# An antibody Fv against a helix-turn-helix protein

The target is a helix-turn-helix type 11 domain-containing protein, possibly represented here by just one domain. Its binding site combines a helical surface, short strands and a glycine-rich loop bearing a tryptophan.

Target sequence: MSFEEAKKIIKAMIKQNNKVSRKDISIKLGVSEKTITRYINEIPSIKYVGWGKYGHWIISQNVPQDVSQNVPRRS

Starting Fv: VH: EVQLQQSGTVLARPGTSVKMSCKASGYTFTDYYIHWVKQRPGQGLEWIGSIYLPNGKTNYKQKFKGKAKLTAVTSASTAYMEVNSLTNEDSAVYYCTRGLNGGILGYWGQGTLVTVSA VL: DIQMTQTTSSLSASLGDRVTIGCRASQDVDDYLNWYQQKPDGAVRLLIYYADTLFSGVPSRFSGSGSGTHFSLTISNLEQEDIGTYFCHQDYSLVMTFGSGTKLEIK

Here is the predicted structure of the unmutated complex.
């Protein structure tokens, strides 16, 4: 499964249920939770609001006006 | 480089208030949580509360509701914490930290030492 | 609140050693378990999140394991710069909590 195909499925699962767990995504894609963490880290439009079991995913549109800084963080 | 620069040491009297700052750089300030953590001398770490910069919404540990107030000035990329009605129990180092994903405390300020004495 | 217990408060080891620091949660926290290092000067940094995921820029001699209620941090090939206090932290519940810390010294 390509990363672009996985990204599409992850976004669809979040749209269906914004409280979907990394475990549920890993089962759907047939990969480890660690791989899901890596995939999500590579999709800048996916963010988690809140924490733990009380949070939820969002998919931001990343409108161009949100480019006042070069990079949100450095790696 | 993500950096959180905190304001300097405060010497305060009991019953007064202190407002400390946390200036962020190297990232888009309005995209993340800022969390605040207390450490009393020789003790462990205690979460105080958090502010979600995209909407300004705050969450506090119950014991700090009404005691600590979290704010931010987005045009200055600066978060603030005010601690009121100071007692000896408030003598601590206070850290600000930026969340990665929710409550994962990815980047830390250097801490602000507050000493409350009669 | 979820209590995080680090039974070992201090630990002394030699350069090059492999050390393991334990952490136990009073309730199931899934993998919402993070590890931090506090240097002697007070500087704090994230090491591990989601129990076993290495944070960017952290040396690979650090590793984490566990899920649910039992977790550990392992440091392989201990170096002088690893002196400090190590805290576990859960962000599973709305009230985030830390372990009491394990101070690591190099003899």
């Amino acid at each position: 499964m390509s990363f672009e195909e996985a990204k599409k499925i992850i976004k669809a699962m979040i749209k269906q249920n914004n409280k979907v767990s990394r475990k549920d995504i890993s089962i759907k894609l047939g990969v480890s939770e660690k791989t899901i963490t890596r995939y999500i880290n590579e999709i800048p439009s996916i963010k988690y609001v809140g924490w733990g079991k009380y949070g939820h995913w969002i998919i931001s549109q990343n409108v161009p006006q949100d480019v006042s800084q070069n990079v949100p963080r450095r790696s | 480089e993500v950096q959180l620069q905190q304001s300097g040491t405060v010497l305060a009297r009991p019953g007064t208030s202190v407002k400390m700052s946390c200036k962020a750089s190297g990232y888009t300030f309005t995209d993340y949580y800022i969390h605040w953590v207390k450490q009393r001398p020789g003790q462990g770490l205690e979460w105080i509360g958090s502010i979600y910069l995209p909407n300004g919404k705050t969450n506090y540990k119950q014991k700090f509701k009404g005691k600590a107030k979290l704010t931010a000035v987005t045009s200055a990329s600066t978060a603030y914490m005010e601690v009121n009605s100071l007692t000896n129990e408030d003598s601590a180092v206070y850290y600000c930290t930026r969340g990665l994903n929710g409550g994962i405390l990815g980047y830390w300020g250097q801490g602000t030492l507050v000493t409350v004495s009669a | 609140d979820i209590q995080m217990t680090q039974t070992t408060s201090s630990l002394s080891a030699s350069l090059g050693d492999r050390v393991t620091i334990g952490c136990r949660a009073s309730q199931d926290v899934d993998d919402y378990l993070n590890w931090y290092q506090q240097k002697p000067d007070g500087a704090v940094r994230l090491l591990i999140y989601y129990a076993d995921t290495l944070f960017s820029g952290v040396p690979s001699r650090f590793s984490g394991s566990g899920s649910g209620t039992h977790f550990s941090l392992t440091i392989s090939n201990l170096e002088q710069e690893d002196i400090g206090t190590y805290f576990c932290h859960q962000d599973y519940s709305l009230v985030m909590t830390f372990g009491s810390g394990t101070k690591l010294e190099i003899k």

Heavy- and light-chain residues carry the prefixes H: and L:, and unprefixed residues belong to the target. Numbering runs sequentially along each chain and follows no antibody scheme. All structures and outcomes here are computed predictions, untested by experiment.

In the starting model, both chains surround Trp51 in the target's loop. The heavy chain also reaches the strand from Lys47 to Val49, while the light chain meets the helical residues Arg22, Lys34, Thr37 and Asn41. Each mutant is made from the baseline, the best design up to that point, and compared with it.

## Valine at H:32 and leucine at H:52

Valine in place of H:Tyr32, with leucine in place of H:Tyr52, is predicted to leave binding about the same. Neither residue at H:32, in CDR-H1, holds a steady contact. In CDR-H2, tyrosine rests against Val49, which leucine only grazes as the pose shifts. That contact may contribute little, and the baseline stands.

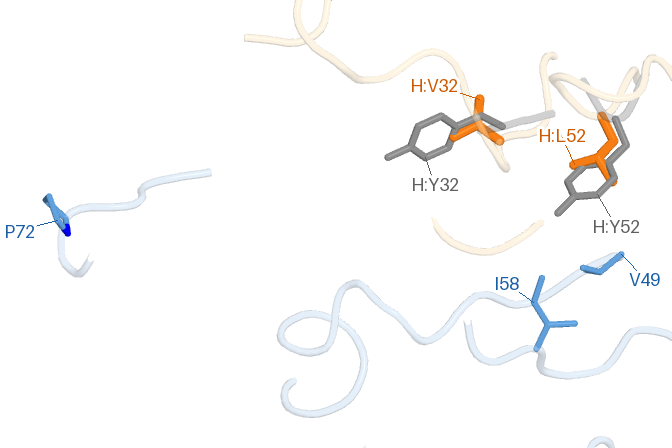
H:Val32 and H:Leu52 with Val49, Ile58 and Pro72; close-ups show old side chains in gray, new ones in orange and target residues in blue. Dashes in these pictures mark polar contacts in a single prediction; the discussion ignores those that don't recur across predictions.

## Glutamate at H:31 and tyrosine at L:94

Glutamate in place of H:Asp31 and tyrosine in place of L:Leu94 are together predicted to boost binding. The longer acid in CDR-H1 keeps the salt bridge with Lys47. In CDR-L3, tyrosine retains leucine's backbone hydrogen bond to Trp51 and its contact with Tyr54. The pose shifts, and H:Asn101 gains a hydrogen bond to the Tyr48 backbone. The benefit may be indirect and cannot be assigned to either edit. Both enter the baseline.

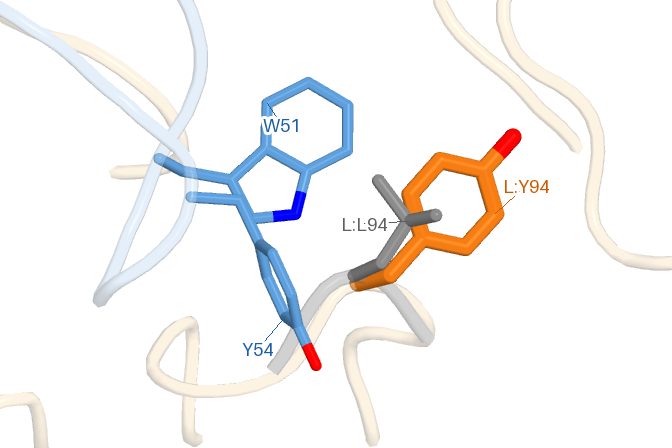
Tyrosine in place of L:Leu94, with Trp51 and Tyr54.

## Phenylalanine at H:35

Phenylalanine in place of H:His35 is predicted to be harmless but no improvement. Both rings lie against Trp51, despite a shift in pose, which suggests that this CDR-H1 position does not need histidine's polar atoms. The baseline keeps histidine.

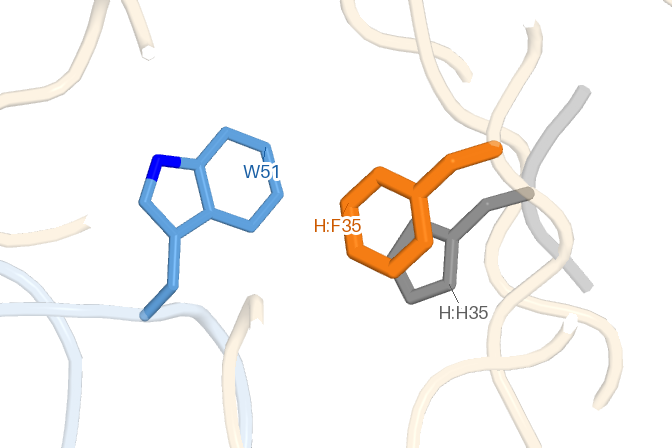
Phenylalanine in place of H:His35, with Trp51.

## Lysine at H:101

With lysine in place of H:Asn101, in CDR-H3, predicted binding hardly changes. Asparagine lies against Tyr48 and hydrogen-bonds to its backbone. Lysine gives up both interactions and, in a shifted pose, bonds to Asn41. The exchange appears roughly even and is not kept.

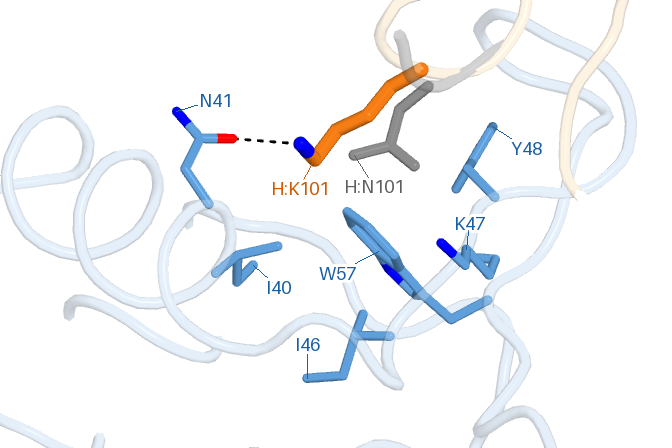
Lysine in place of H:Asn101, with Ile40, Asn41, Tyr48 and Trp57.

## Glutamine at H:101

Glutamine in place of H:Asn101 has a negligible predicted effect. The pose moves, and the longer amide loses the Tyr48 hydrogen bond while merely brushing Ile40, Asn41, Tyr48 and Trp57. It reaches a largely hydrophobic patch without settling against it. Asparagine stays.

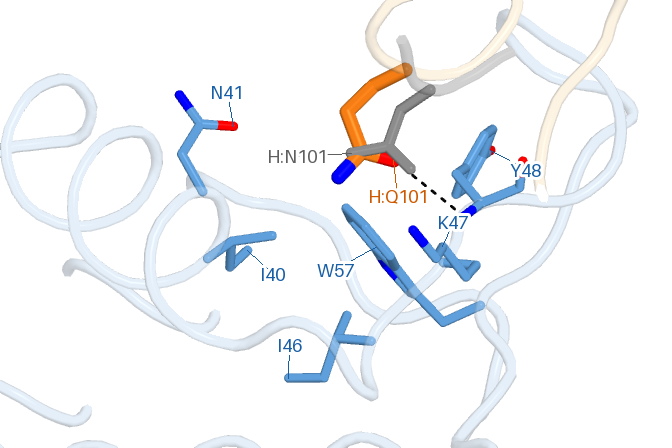
Glutamine in place of H:Asn101, with Ile40, Asn41, Tyr48 and Trp57.

## Glycine at L:93 and glutamate at L:96

Glycine in place of L:Ser93, combined with glutamate in place of L:Met96, is predicted to diminish binding. Glycine preserves the backbone hydrogen bond to Trp51, and glutamate lies against that residue as methionine does, although the pose shifts. These contacts do not explain the loss. Added flexibility in CDR-L3 or an acid lacking a polar partner could be responsible. Neither edit is retained.

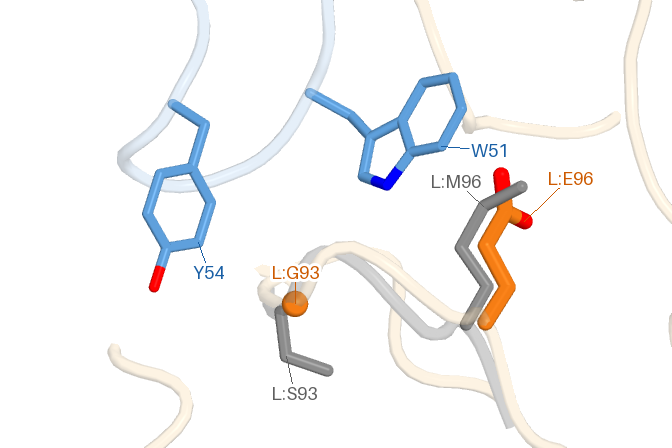
Glycine in place of L:Ser93 and glutamate in place of L:Met96, with Trp51 and Tyr54.

## Asparagine at L:53 and aspartate at L:92

For asparagine in place of L:Thr53 and aspartate in place of L:Tyr92, the predicted effect is positive. In a shifted pose, the CDR-L2 asparagine sits against Lys34 and Thr37, which threonine only skims. The CDR-L3 aspartate preserves tyrosine's packing and backbone hydrogen bond with Lys53 and adds a salt bridge to it. Charge pairing is a plausible source of the gain, though either edit may contribute. This mutant becomes the baseline.

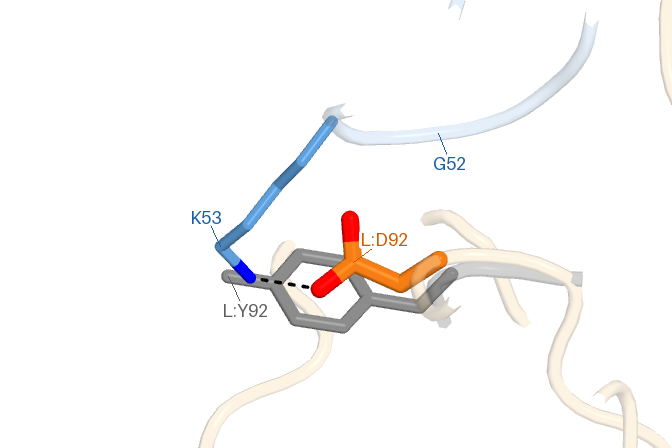
Aspartate in place of L:Tyr92, with Gly52 and Lys53.

## Tryptophan at L:31

Tryptophan in place of L:Asp31 is predicted to diminish binding sharply. The CDR-L1 aspartate forms a salt bridge with Arg22, despite the like charge of Glu33 nearby. Tryptophan contacts both and hydrogen-bonds to Glu33, but cannot pair charges with the arginine. The pose also shifts, and L:Asp92 loses its packing against Lys53. The salt bridge seems worth more than the added surface, and aspartate remains.

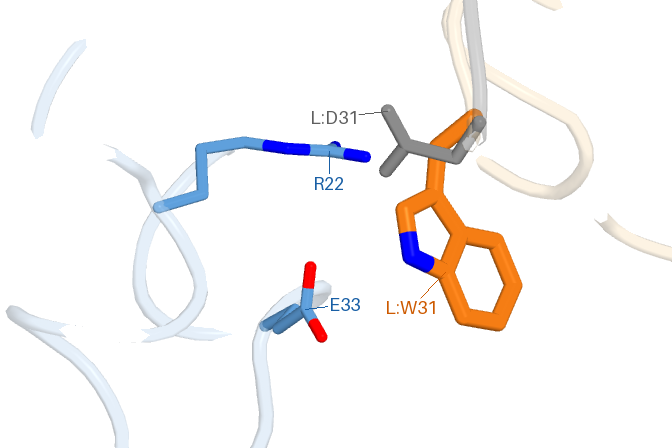
Tryptophan in place of L:Asp31, with Arg22 and Glu33.

## Tyrosine at H:101

Tyrosine in place of H:Asn101 is predicted to be helpful. It gives up the hydrogen bond to the Tyr48 backbone, but nestles against Ile40, Tyr48 and Trp57 and bonds to Asn41. A broad ring with a polar tip appears to suit this patch better than the flexible lysine or glutamine.

Elsewhere, H:Glu31 and H:Tyr32 now press against Lys47, and L:Tyr32 bonds to the Gly52 backbone. Lost are the H:Tyr32 hydrogen bond to Lys47, the backbone pairing of L:Asp92 with Lys53, and the packing of L:Tyr94 against Trp51. The edit joins the baseline.

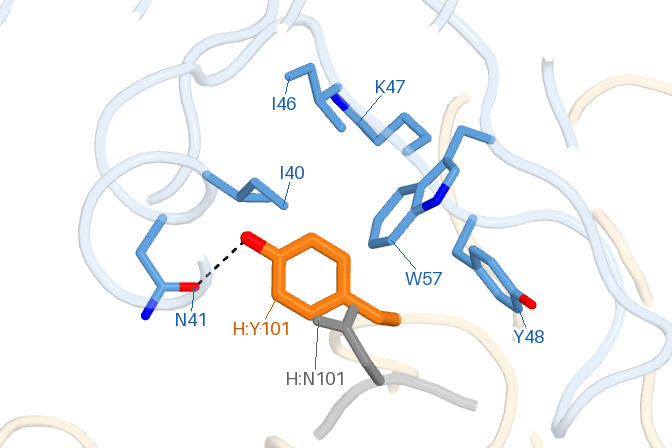
Tyrosine in place of H:Asn101, with Ile40, Asn41, Tyr48 and Trp57.

## Arginine at H:107 and glycine at L:28

Arginine in place of H:Tyr107 and glycine in place of L:Asp28 make little predicted difference. Position H:107, in CDR-H3, has no lasting contact either way, and glycine removes only a faint CDR-L1 contact with Lys53. Both sites seem peripheral, although the mutant also loses the backbone hydrogen bond between H:Gly102 and Tyr48 and the contact of L:Asp91 with Trp51. The baseline is unchanged.

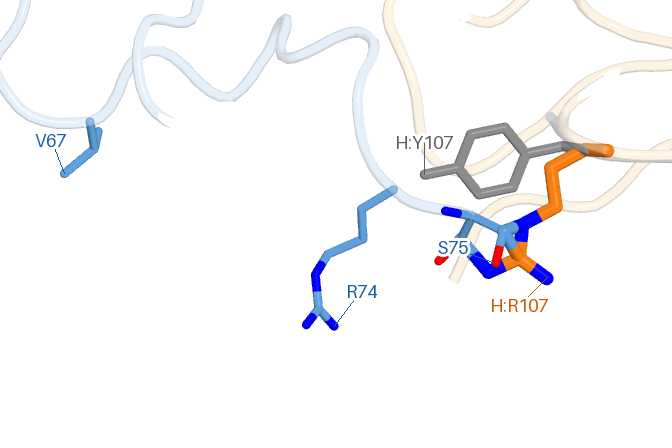
Arginine in place of H:Tyr107, with Val67, Arg74 and Ser75.

## Glutamate at L:96

On its own, glutamate in place of L:Met96 is predicted to boost binding. It keeps methionine's contact with Trp51 and adds a hydrogen bond, for which the indole NH is a natural donor. H:Tyr101 gains bonds to the Ile40 and Asn41 backbones, and L:Asp30 forms a salt bridge with Lys53. Meanwhile H:His35 and H:Trp47 lose touch with Trp51, and H:Tyr33 stops packing against Gly50.

The earlier mutant containing this glutamate lacked its hydrogen bond, carried L:Gly93 and came from a different baseline, so context may explain the contrast. This time the edit is carried forward.

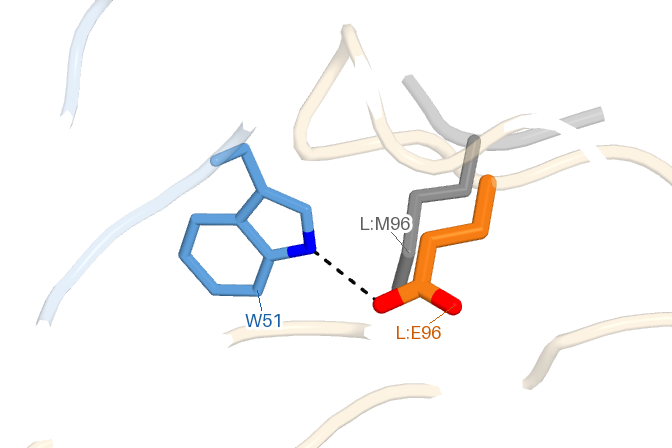
Glutamate in place of L:Met96, with Trp51.

## Arginine at H:103 and isoleucine at L:91

Arginine in place of H:Gly103, with isoleucine in place of L:Asp91, is predicted to be very harmful. In the baseline, the CDR-H3 glycine just reaches Gly50 and Trp51, and the CDR-L3 aspartate pairs backbone to backbone with Gly52. The mutant cannot be placed reliably on the target, so its contacts are unknown. Either edit might crowd the target's loop, and both are dropped.

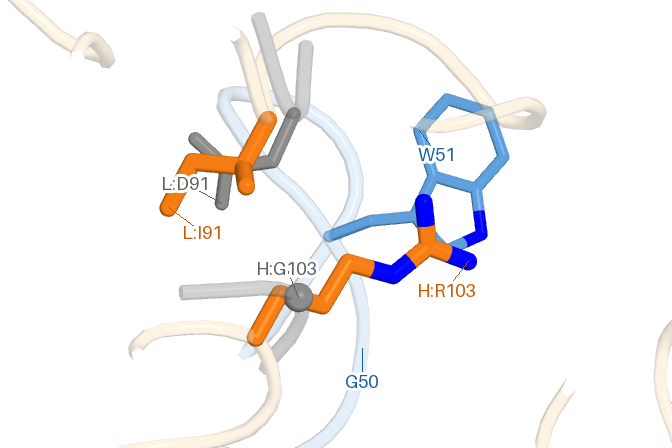
Arginine in place of H:Gly103 and isoleucine in place of L:Asp91, with Gly50 and Trp51.

## Asparagine at L:31 and threonine at L:53

The predicted effect of asparagine in place of L:Asp31 and threonine in place of L:Asn53 is strongly negative. The restored threonine still contacts Thr37. L:Asn31 hydrogen-bonds to Arg22 and Glu33 but forfeits the salt bridge, and H:Tyr101 loses a bond to Asn41. The edits are not tested separately, but the parallel with tryptophan at L:31 points to the missing charge. The baseline holds.

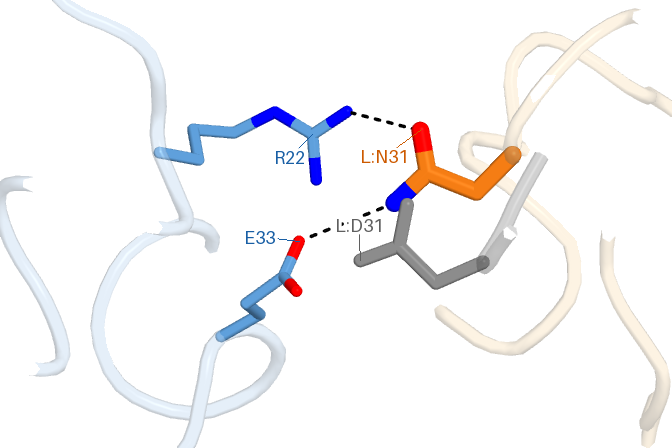
Asparagine in place of L:Asp31, with Arg22 and Glu33.

## Glutamate at H:103 and alanine at L:32

Glutamate in place of H:Gly103, together with alanine in place of L:Tyr32, is predicted to diminish binding severely. No trustworthy pose emerges. Alanine removes a CDR-L1 ring that covers Gly52 and Lys53 and hydrogen-bonds to the Gly52 backbone, while glutamate adds bulk beside Gly50 and Trp51. Either could account for the loss, and neither is kept.

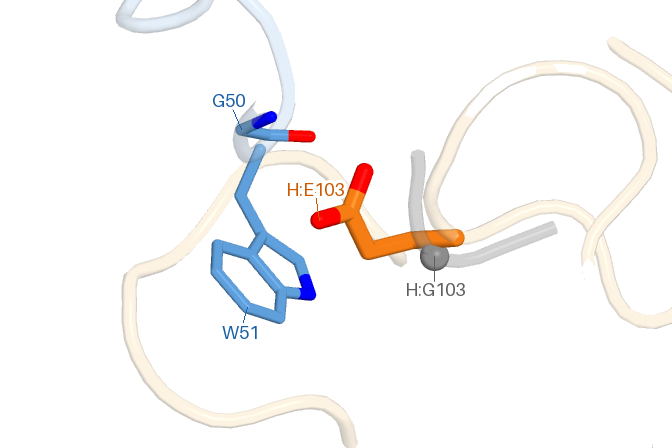
Glutamate in place of H:Gly103, laid onto the baseline's pose, with Gly50 and Trp51.

## Serine at L:53 and leucine at L:94

Serine in place of L:Asn53 and leucine in place of L:Tyr94 are predicted to be harmless, without a gain. Serine trades firm contact with Thr37 for light contact with it and Lys34, while leucine lies against Trp51 as tyrosine does here. H:Tyr101 again loses a bond to Asn41, suggesting that this bond is dispensable. Both positions appear tolerant, and the baseline stays.

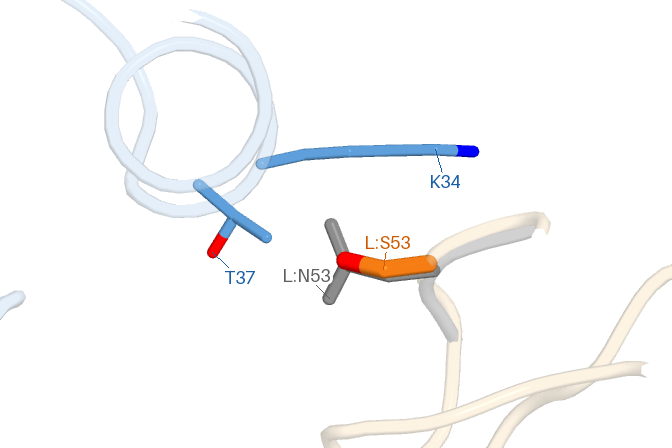
Serine in place of L:Asn53, with Lys34 and Thr37.

## Proline at H:102 and glycine at L:93

Proline in place of H:Gly102, with glycine in place of L:Ser93, has a large negative predicted effect. The baseline's CDR-H3 glycine forms a backbone hydrogen bond with Tyr48, whereas the serine has only slight contact with Trp51. The mutant finds no dependable binding arrangement. Proline restricts the backbone and lacks an amide hydrogen, so it may disturb the approach to the strand, but the light-chain edit could also contribute. Both are discarded.

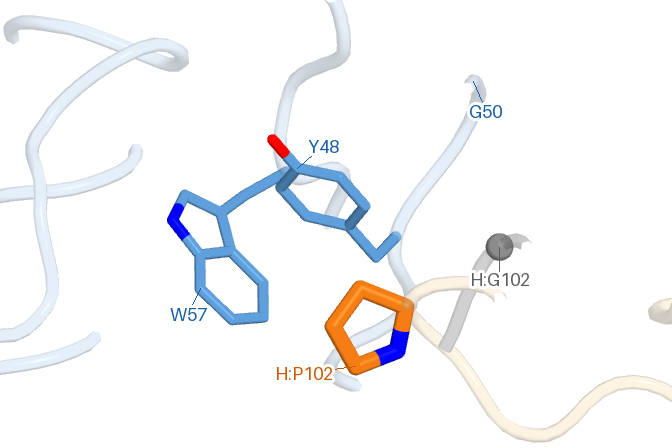
Proline in place of H:Gly102, laid onto the baseline's pose, with Tyr48, Gly50 and Trp57.

## Methionine at H:102

Methionine in place of H:Gly102 is predicted to be highly harmful. Again the complex cannot be modelled with confidence, and here a single edit is responsible. Methionine retains the amide hydrogen, so the likelier problem, shared with proline, is lack of room beside Tyr48 or a backbone shape that only glycine readily adopts. Glycine stays.

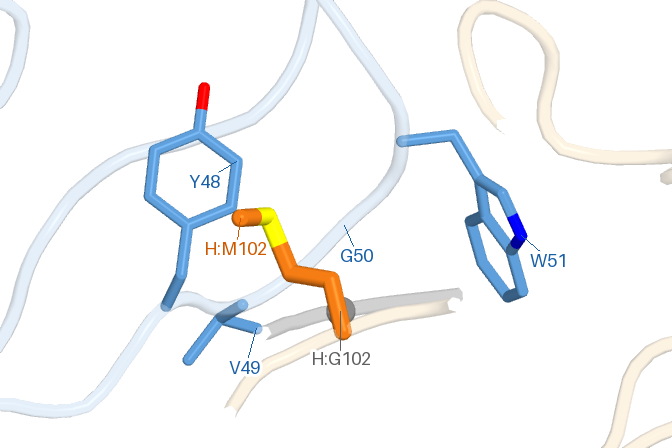
Methionine in place of H:Gly102, laid onto the baseline's pose, with Tyr48, Val49, Gly50 and Trp51.

## The final design

The best design overall carries H:Glu31, H:Tyr101, L:Asn53, L:Asp92, L:Tyr94 and L:Glu96. It is predicted to bind far better than the starting Fv, and its interface is modelled with confidence.

Final Fv: VH: EVQLQQSGTVLARPGTSVKMSCKASGYTFTEYYIHWVKQRPGQGLEWIGSIYLPNGKTNYKQKFKGKAKLTAVTSASTAYMEVNSLTNEDSAVYYCTRGLYGGILGYWGQGTLVTVSA VL: DIQMTQTTSSLSASLGDRVTIGCRASQDVDDYLNWYQQKPDGAVRLLIYYADNLFSGVPSRFSGSGSGTHFSLTISNLEQEDIGTYFCHQDDSYVETFGSGTKLEIK

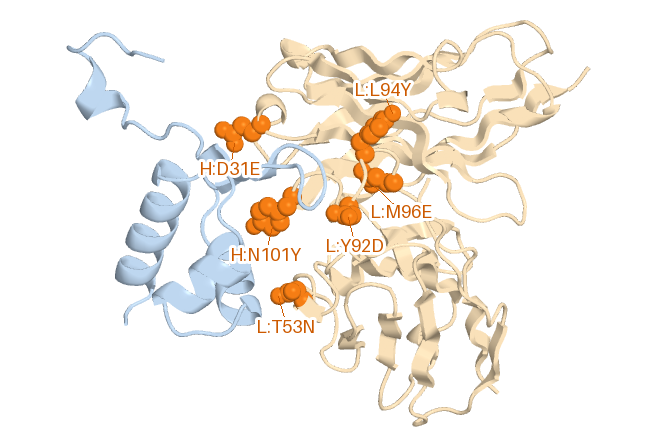
The final complex, with the target in pale blue, the binder in pale orange and side chains that differ from the start as orange spheres.

## What the target wants from a binder

The predictions favor acids facing the target's basic residues: L:Asp31 at Arg22, H:Glu31 at Lys47, and L:Asp30 and L:Asp92 at Lys53. The evidence is strongest at L:31, where both mutants with a neutral replacement fare badly despite new hydrogen bonds.

They also favor tyrosine at H:101, whose ring meets Ile40, Tyr48 and Trp57 while it hydrogen-bonds to Asn41. Trp51 is best served by close packing, from H:Tyr33, H:Asn59 and either tyrosine or leucine at L:94, together with a hydrogen-bond acceptor such as L:Glu96.

Along the target's backbone from Tyr48 to Gly52, the models favor a close approach. Side chains at H:102 are best avoided. H:Gly103, L:Tyr32 and L:Asp91 also look worth preserving, although they were changed only in pairs. There appears to be more freedom at H:35 and L:53, and at the peripheral H:107 and L:28.